# A nanobody against an Ilumatobacter anti-anti-sigma factor

The target is an anti-anti-sigma factor from Ilumatobacter, possibly a single domain of it: MSPLGRIRERGDGTTVVDLDGDADLGALPTLHQLLTRAVDRATNVVLVDLDGLTVLDDAALGLVIGAAAAARRRGVELRLVCTEPRRRERLADTRLDQIVPVDDRTTH

The starting nanobody (VHH) is: QVQLVESGGGLVQAEGSLRLSCLVSGDTSNVFALGWYRQAPGKQREFVARIWNGGETNYADSVRGRFTISKDNSKKTLYLQMGSLQPEDTAVYYCRLSKNRDYWGQGTQVTVSS

Modelled complex:
């Protein structure tokens, strides 16, 4: 089973999830586990970097929204990183970017 | 596009109180949260308090019960009411605005003497 992504710490209370490959129906349990672990580890911010994904299904987006809600209940802010213009347009069309902040590059 | 200016810092004796203000100017559409962070000499910047766009608040354990975050939308001002101050609260306090990116103020010094 190929890993869907990795979790790393930035040292300023930010936990980064670097996603890679296909976030499709078959990957949903793995994605859920990664997001849950990242939210549990974070003390301030979770950055979920979408730029490594080739496929991002609507069901996977649903998991991201759920993770953002779970993070908020813990006082943690979940943010997305997405630099690809078509994907950014899709996030805007679905209004996800009104629910979860979407950065156009990894923060500094 | 967004500017944050903190004020209200200063020297205060232990057990004293201080209120910090953060004036927000520029485009405040689609703000997700506002918050306060602090950085003591030789330490990493740490979270202090956050208020979400819906009014819900979160506090670091070290300040819970002593500090209160609030905002006044008509004045575009975020506040941090700090009570029961201890020398360990000495730091530069920064205002943060969460939007399509993070915006930070330049900070205001708070010094708590014993």
């Amino acid at each position: 089973m190929s890993p869907l992504g990795r979790i790393r710490e930035r040292g300023d209370g930010t936990t980064v999830v670097d996603l890679d490959g296909d976030a499709d129906l078959g990957a949903l349990p793995t994605l859920h586990q990664l997001l849950t672990r990242a939210v549990d580890r974070a003390t301030n911010v979770v950055l979920v970097d979408l730029d490594g994904l080739t496929v991002l299904d609507d069901a996977a987006l649903g998991l991201v929204i759920g993770a953002a809600a779970a993070a908020r209940r813990r006082g943690v802010e979940l943010r997305l990183v997405c630099t690809e213009p078509r994907r950014r347009e899709r996030l805007a069309d679905t209004r996800l970017d009104q629910i979860v902040p979407v950065d156009d590059r990894t923060t500094h | 596009q967004v500017q944050l200016v903190e004020s209200g810092g200063g020297l205060v004796q232990a057990e004293g109180s201080l209120r910090l203000s953060c004036l927000v100017s520029g485009d405040t559409s689609n703000v997700f949260a506002l918050g306060w962070y602090r950085q003591a000499p030789g330490k990493q910047r740490e979270f202090v308090a956050r208020i979400w766009n819906g009014g819900e608040t979160n506090y670091a354990d070290s300040v819970r019960g002593r500090f209160t975050i609030s905002k006044d939308n008509s004045k575009k001002t975020l506040y941090l009411q700090m009570g029961s101050l201890q020398p360990e609260d000495t730091a530069v306090y920064y205002c943060r605005l969460s939007k399509n990116r993070d915006y930070w103020g330049q900070g205001t010094q708070v010094t708590v003497s014993s």

The site on the target comprises strand residues Val45, Glu77 and Arg79, helical residues Arg72 and Asp97 to Ile99, and loop residues including Gly11, Asn44, Gly75, Val76 and Val100 to Arg105. Both chains are numbered sequentially, without an antibody numbering scheme.

All structures and binding effects described here are computed, not measured. Each round mutates the working design, the best so far, and is compared with it.

## Round 1

G54R, N58H and K99R enter together. Binder Gly54 grazes target Arg72, Asn58 rests against target Gly75, and the backbone of Lys99 hydrogen-bonds to target Arg79. The variant ranks far worse, with no reliable pose. An arginine near Arg72 might be repelled, but the three effects cannot be separated.

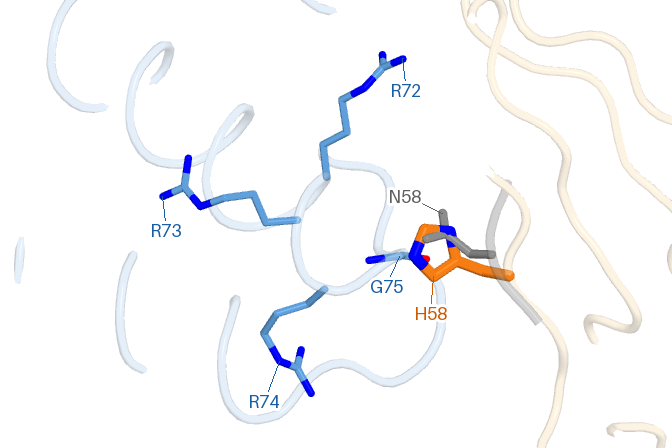
N58H near target Arg72 to Gly75, with the old side chain gray, the new one orange and target residues blue. These views use one predicted model apiece and draw its polar contacts as dashes; the text goes by what most predictions agree on, which may be fewer bonds.

## Round 2

The mutations are G54E, R101V and D102S. Binder Gly54 lies at the edge of target Arg72, Arg101 brushes target Arg79 and Asp103, and Asp102 forms a salt bridge with Arg79. The predicted effect is negative, and the binding mode becomes uncertain. Serine cannot keep the salt bridge, though either companion mutation could be responsible.

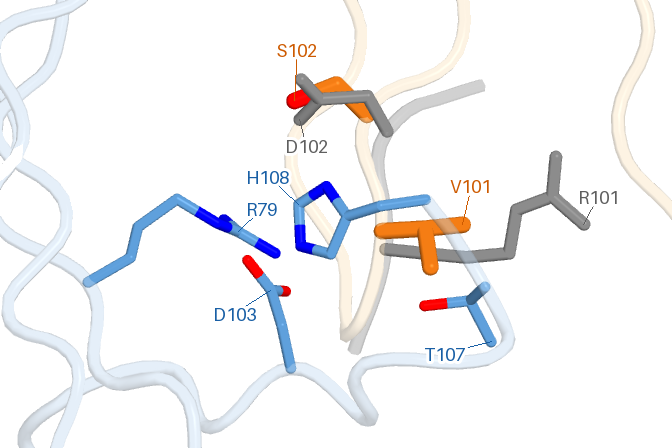
R101V and D102S with target Arg79, Asp103, Thr107 and His108.

## Round 3

This round combines R50N, W52D and K99E. Binder Arg50 hydrogen-bonds to target Asn44 and the Gly75 backbone, Trp52 covers target Arg72, Val76 and Glu77, and Lys99 bonds to Arg79 through its backbone. The set is predicted to diminish binding sharply, and no convincing complex emerges. Plausibly, asparagine lacks arginine's reach, while aspartate trades a broad ring for a negative charge near Glu77.

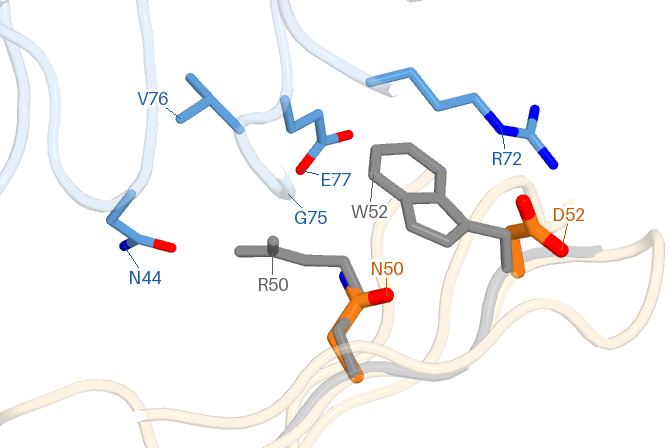
R50N and W52D, overlaid on the earlier pose, with target Asn44, Arg72 and Gly75 to Glu77.

## Round 4

R96S replaces a CDR3 arginine that pairs with target Glu77 while lying close to the like-charged Arg79. It is predicted to be strongly deleterious, leaving no dependable pose. The salt bridge is apparently worth more than any repulsion from Arg79.

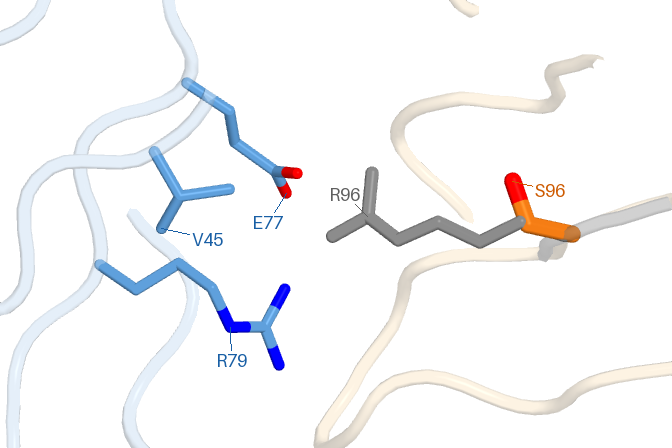
R96S, overlaid on the earlier pose, with target Val45, Glu77 and Arg79.

## Round 5

R50S, S98E and R101W alter two loops. Binder Arg50 links target Asn44 and Gly75, Ser98 hydrogen-bonds to target Glu77 and Arg79, and Arg101 is peripheral. The combination ranks much worse and cannot be placed with confidence. Lost Arg50 bonds and a carboxylate beside Glu77 are both candidate causes.

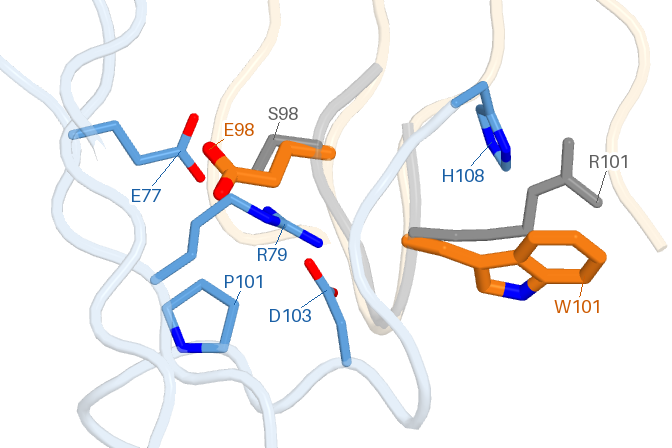
S98E and R101W, overlaid on the earlier pose, with target Glu77, Arg79, Pro101, Asp103 and His108.

## Round 6

In CDR1, Phe32 lies against target Gln98, Ile99, Val100 and Pro101. With F32N, the predicted effect is strongly negative and the pose is unresolved. A small polar amide probably cannot replace a ring on this largely nonpolar stretch.

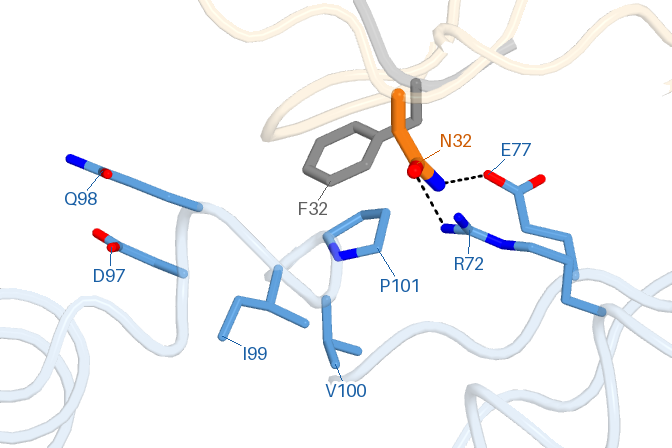
F32N with target Arg72, Glu77 and Asp97 to Pro101.

## Round 7

S98N puts an amide in place of the hydroxyl that bridges target Glu77 and Arg79. The variant ranks far worse, without a trustworthy pose. Asparagine can also donate and accept hydrogen bonds, so size and geometry seem to matter here as well as polarity.

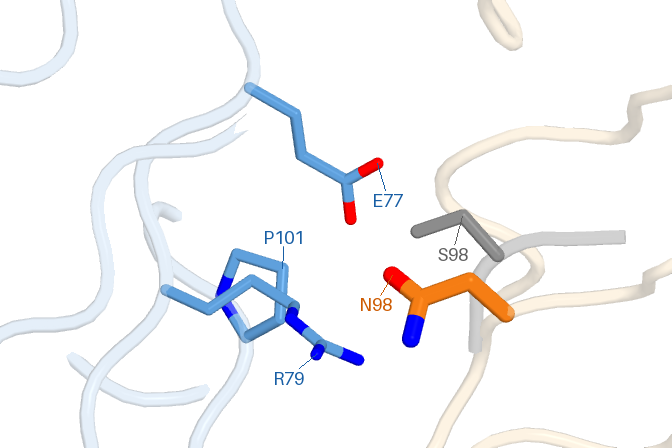
S98N with target Glu77, Arg79 and Pro101.

## Round 8

F32L substitutes an aliphatic side chain for the ring against target Gln98 to Pro101. It is predicted to diminish binding greatly, and no clear binding mode remains. Hydrophobicity alone appears insufficient, suggesting that the phenyl ring's shape counts.

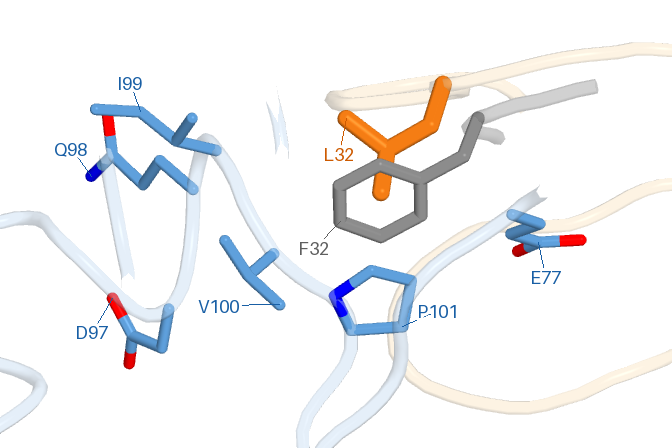
F32L with target Glu77 and Asp97 to Pro101.

## Round 9

N58L changes the CDR2 asparagine that sits against target Gly75 to a nonpolar residue of similar size. The predicted effect is markedly negative, with the pose in doubt. Leucine may suit the exposed polar backbone poorly, but this modest contact does not explain so large a loss.

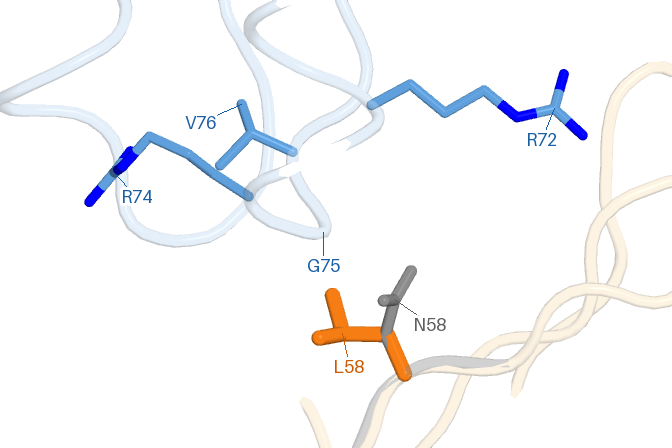
N58L, overlaid on the earlier pose, with target Arg72 and Arg74 to Val76.

## Round 10

N53D, E56G and D102E are introduced together. Binder Asn53 skims target Arg72, Glu56 forms a salt bridge with it, and Asp102 pairs with target Arg79. The variant ranks better and becomes the working design, with all three mutations.

Neither Asp53 nor Gly56 keeps a steady target contact, and Glu102 leans on Arg79 near the like-charged Glu77. These contacts do not explain the gain, and no single mutation can claim it. They do suggest that both original salt bridges are dispensable in this setting.

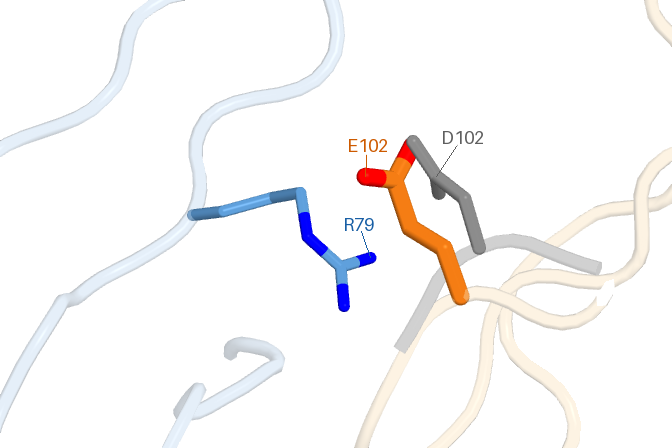
D102E with target Arg79.

## Round 11

A33N lengthens a CDR1 side chain that only just reaches target Glu77. The mutation is predicted to be beneficial and is carried forward. Asn33 now hydrogen-bonds to Glu77, joining binder Arg96 and Ser98. The amide probably supplies a donor that the carboxylate can use and alanine's methyl group cannot offer.

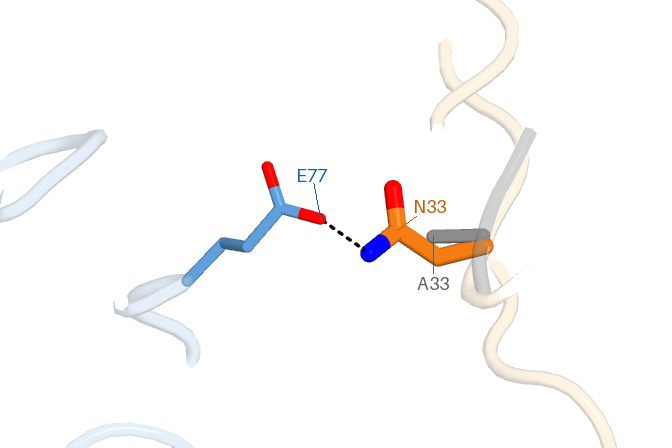
A33N with target Glu77.

## Round 12

R96K, R101P and E102R all fall in CDR3. Binder Arg96 pairs with target Glu77, Arg101 lightly touches target Arg79 and Asp103, and Glu102 rests on Arg79. The variant ranks far worse, and its placement is uncertain. Lysine alters the salt-bridge geometry, proline constrains the loop, and Arg102 could repel Arg79; any might contribute.

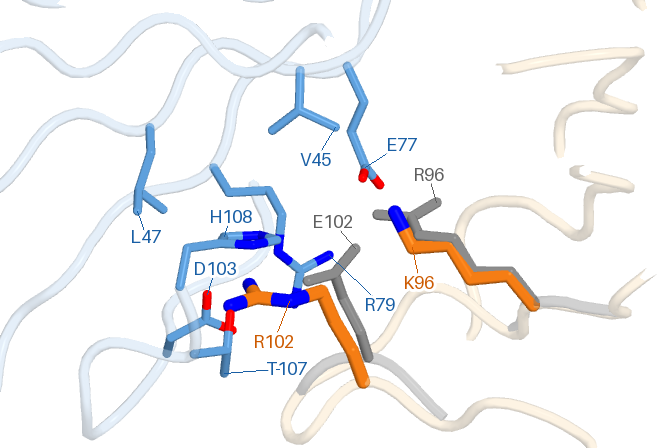
E102R and R96K, overlaid on the earlier pose, with target residues including Glu77, Arg79 and Asp103.

## Round 13

S98R places a long cation at the position bridging target Glu77 and Arg79. It is predicted to be highly deleterious. The nanobody adopts a different pose, where Arg98 hydrogen-bonds to the backbone of target Asp51 and contacts target Gly52. As with asparagine, the original site probably does not accommodate the larger side chain.

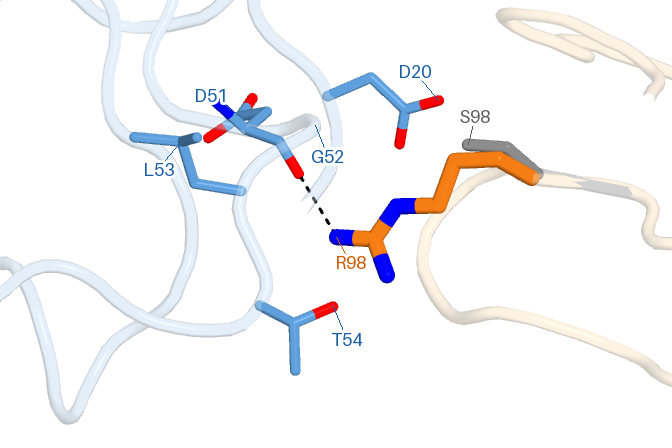
S98R with target Asp20 and Asp51 to Thr54, the old binder overlaid on the new pose.

## Round 14

K99L changes a binder residue whose hydrogen bond to target Arg79 comes from its backbone. The variant ranks much worse and yields no credible pose. Leucine retains the same backbone groups, so the contacts leave this unexplained; an effect on CDR3 conformation is possible.

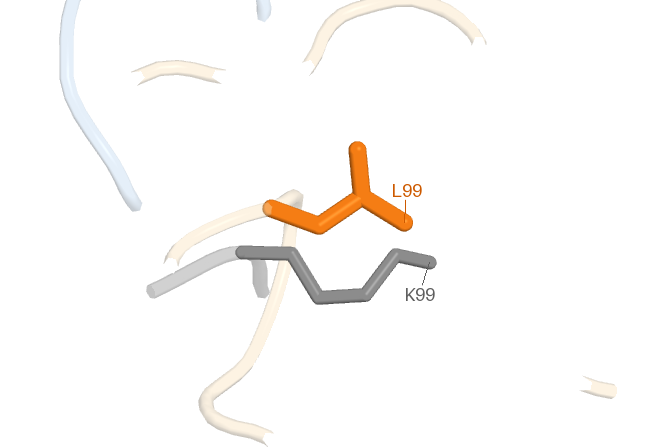
K99L, with no target residue near enough to draw.

## Round 15

F32A, R96K and S98V are combined. Binder Phe32 covers target Gln98 to Pro101, Arg96 pairs with Glu77, and Ser98 bonds to Glu77 and Arg79. A large drop in binding is predicted, with no settled pose. Losing the ring and the hydroxyl could each suffice, so little is learned about lysine.

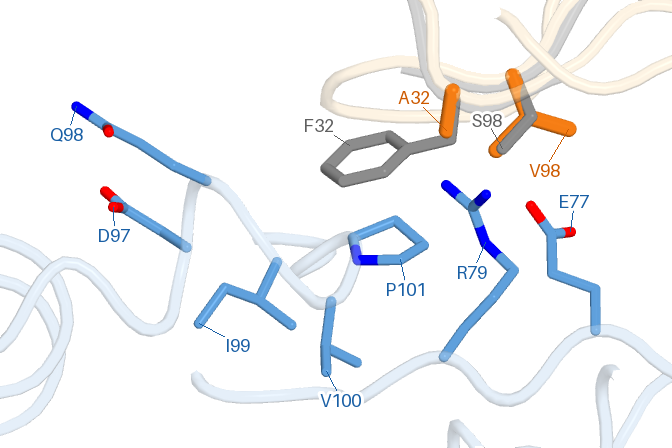
F32A and S98V, overlaid on the earlier pose, with target Glu77, Arg79 and Asp97 to Pro101.

## Round 16

R101N shortens and neutralizes the binder residue that has only glancing contact with target Arg79 and Asp103. It is predicted to boost binding substantially and enters the working design.

The backbone of Asn101 hydrogen-bonds to target Arg79 and to the backbone of target Val102. Asn101 also bonds to both the backbone and side chain of target Asp104. Its binder neighbor Asn100 gains hydrogen bonds to the backbones of target Asp97 and Val102. The compact amide seems to let CDR3 settle along this target loop. Valine, tryptophan and proline lack that amide, although each was tried only alongside other mutations.

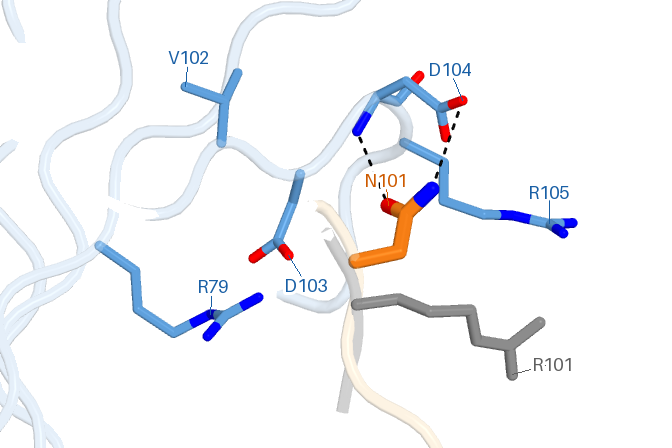
R101N with target Arg79 and Val102 to Arg105.

## Round 17

The mutations are F32W, S98T and N100S. Binder Phe32 lies on target Gln98 to Pro101, Ser98 bridges Glu77 and Arg79, and Asn100 bonds to the backbones of target Asp97 and Val102. Together they rank far worse, leaving the binding mode undefined. Each preserves its chemical class but changes size, which suggests a close fit at one or more of these positions.

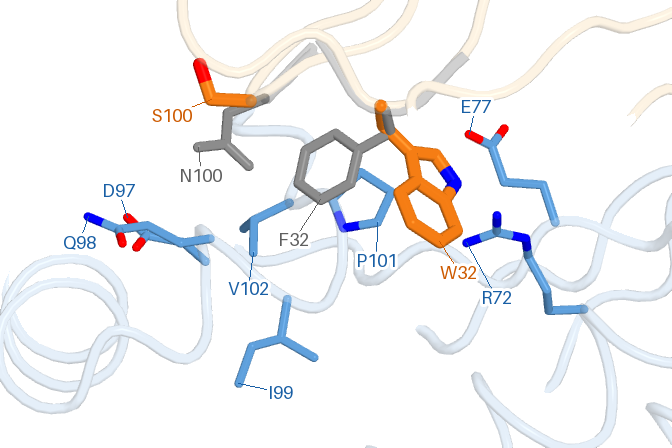
F32W and N100S, overlaid on the earlier pose, with target residues including Asp97 to Ile99, Pro101 and Val102.

## Round 18

W52Q, R96K and N100L come together. Binder Trp52 spans target Arg72 and Gly75 to Glu77, Arg96 pairs with Glu77, and Asn100 bonds to target Asp97 and Val102. The predicted effect is strongly negative, and no pose is well supported. Glutamine offers less packing surface and leucine has no side-chain hydrogen bonds, but their shares of the loss, and lysine's, are unknown.

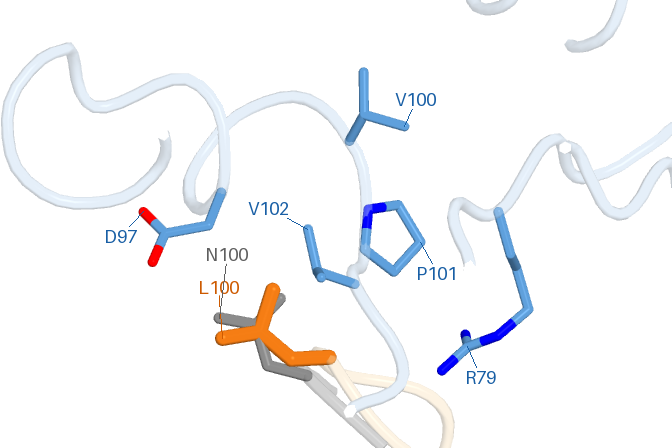
N100L, overlaid on the earlier pose, with target Arg79, Asp97 and Val100 to Val102.

## The final design

The best design is that of round 16, carrying A33N, N53D, E56G, R101N and D102E: QVQLVESGGGLVQAEGSLRLSCLVSGDTSNVFNLGWYRQAPGKQREFVARIWDGGGTNYADSVRGRFTISKDNSKKTLYLQMGSLQPEDTAVYYCRLSKNNEYWGQGTQVTVSS

It ranks far better than the starting nanobody, and its interface is predicted with confidence.

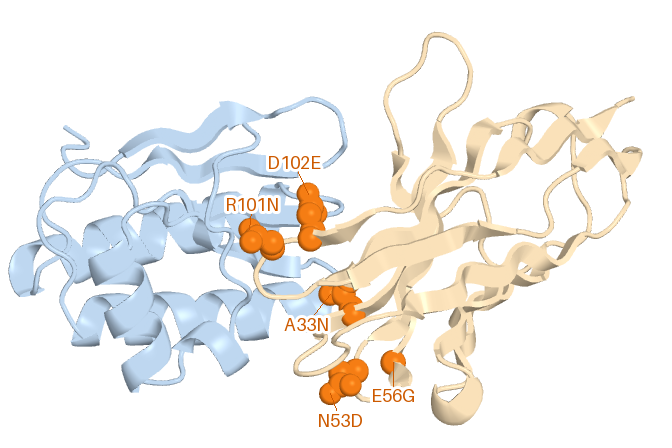
The final complex, with the target pale blue, the binder pale orange and side chains that differ from the start as orange spheres.

## What the target wants from a binder

The predictions favor a polar network around target Glu77 and Arg79. On the binder, Arg96 supplies a salt bridge, Asn33 a neutral donor, and Ser98 a small hydroxyl that reaches both residues. Further along CDR3, asparagines at 100 and 101 engage target Asp97, Val102 and Asp104, largely through the target's backbone.

Two aromatic binder residues provide packing: Phe32 against target Gln98 to Pro101, and Trp52 across Arg72 and Gly75 to Glu77. Binder Arg50 and framework Tyr37 hydrogen-bond to target Asn44, with Phe47 packing alongside. Trp52 and Arg50 were changed only in combinations, and the framework contacts are untested, so their individual importance is less certain.

The predictions argue against replacing the ring at binder position 32 with a smaller side chain, removing the charge at 96, enlarging Ser98, or putting leucine at 58 or 99. The salt bridges from 56 and 102 appear optional. The clearest gains come from placing short amides where the old side chain scarcely reaches the target, while leaving the central contacts intact.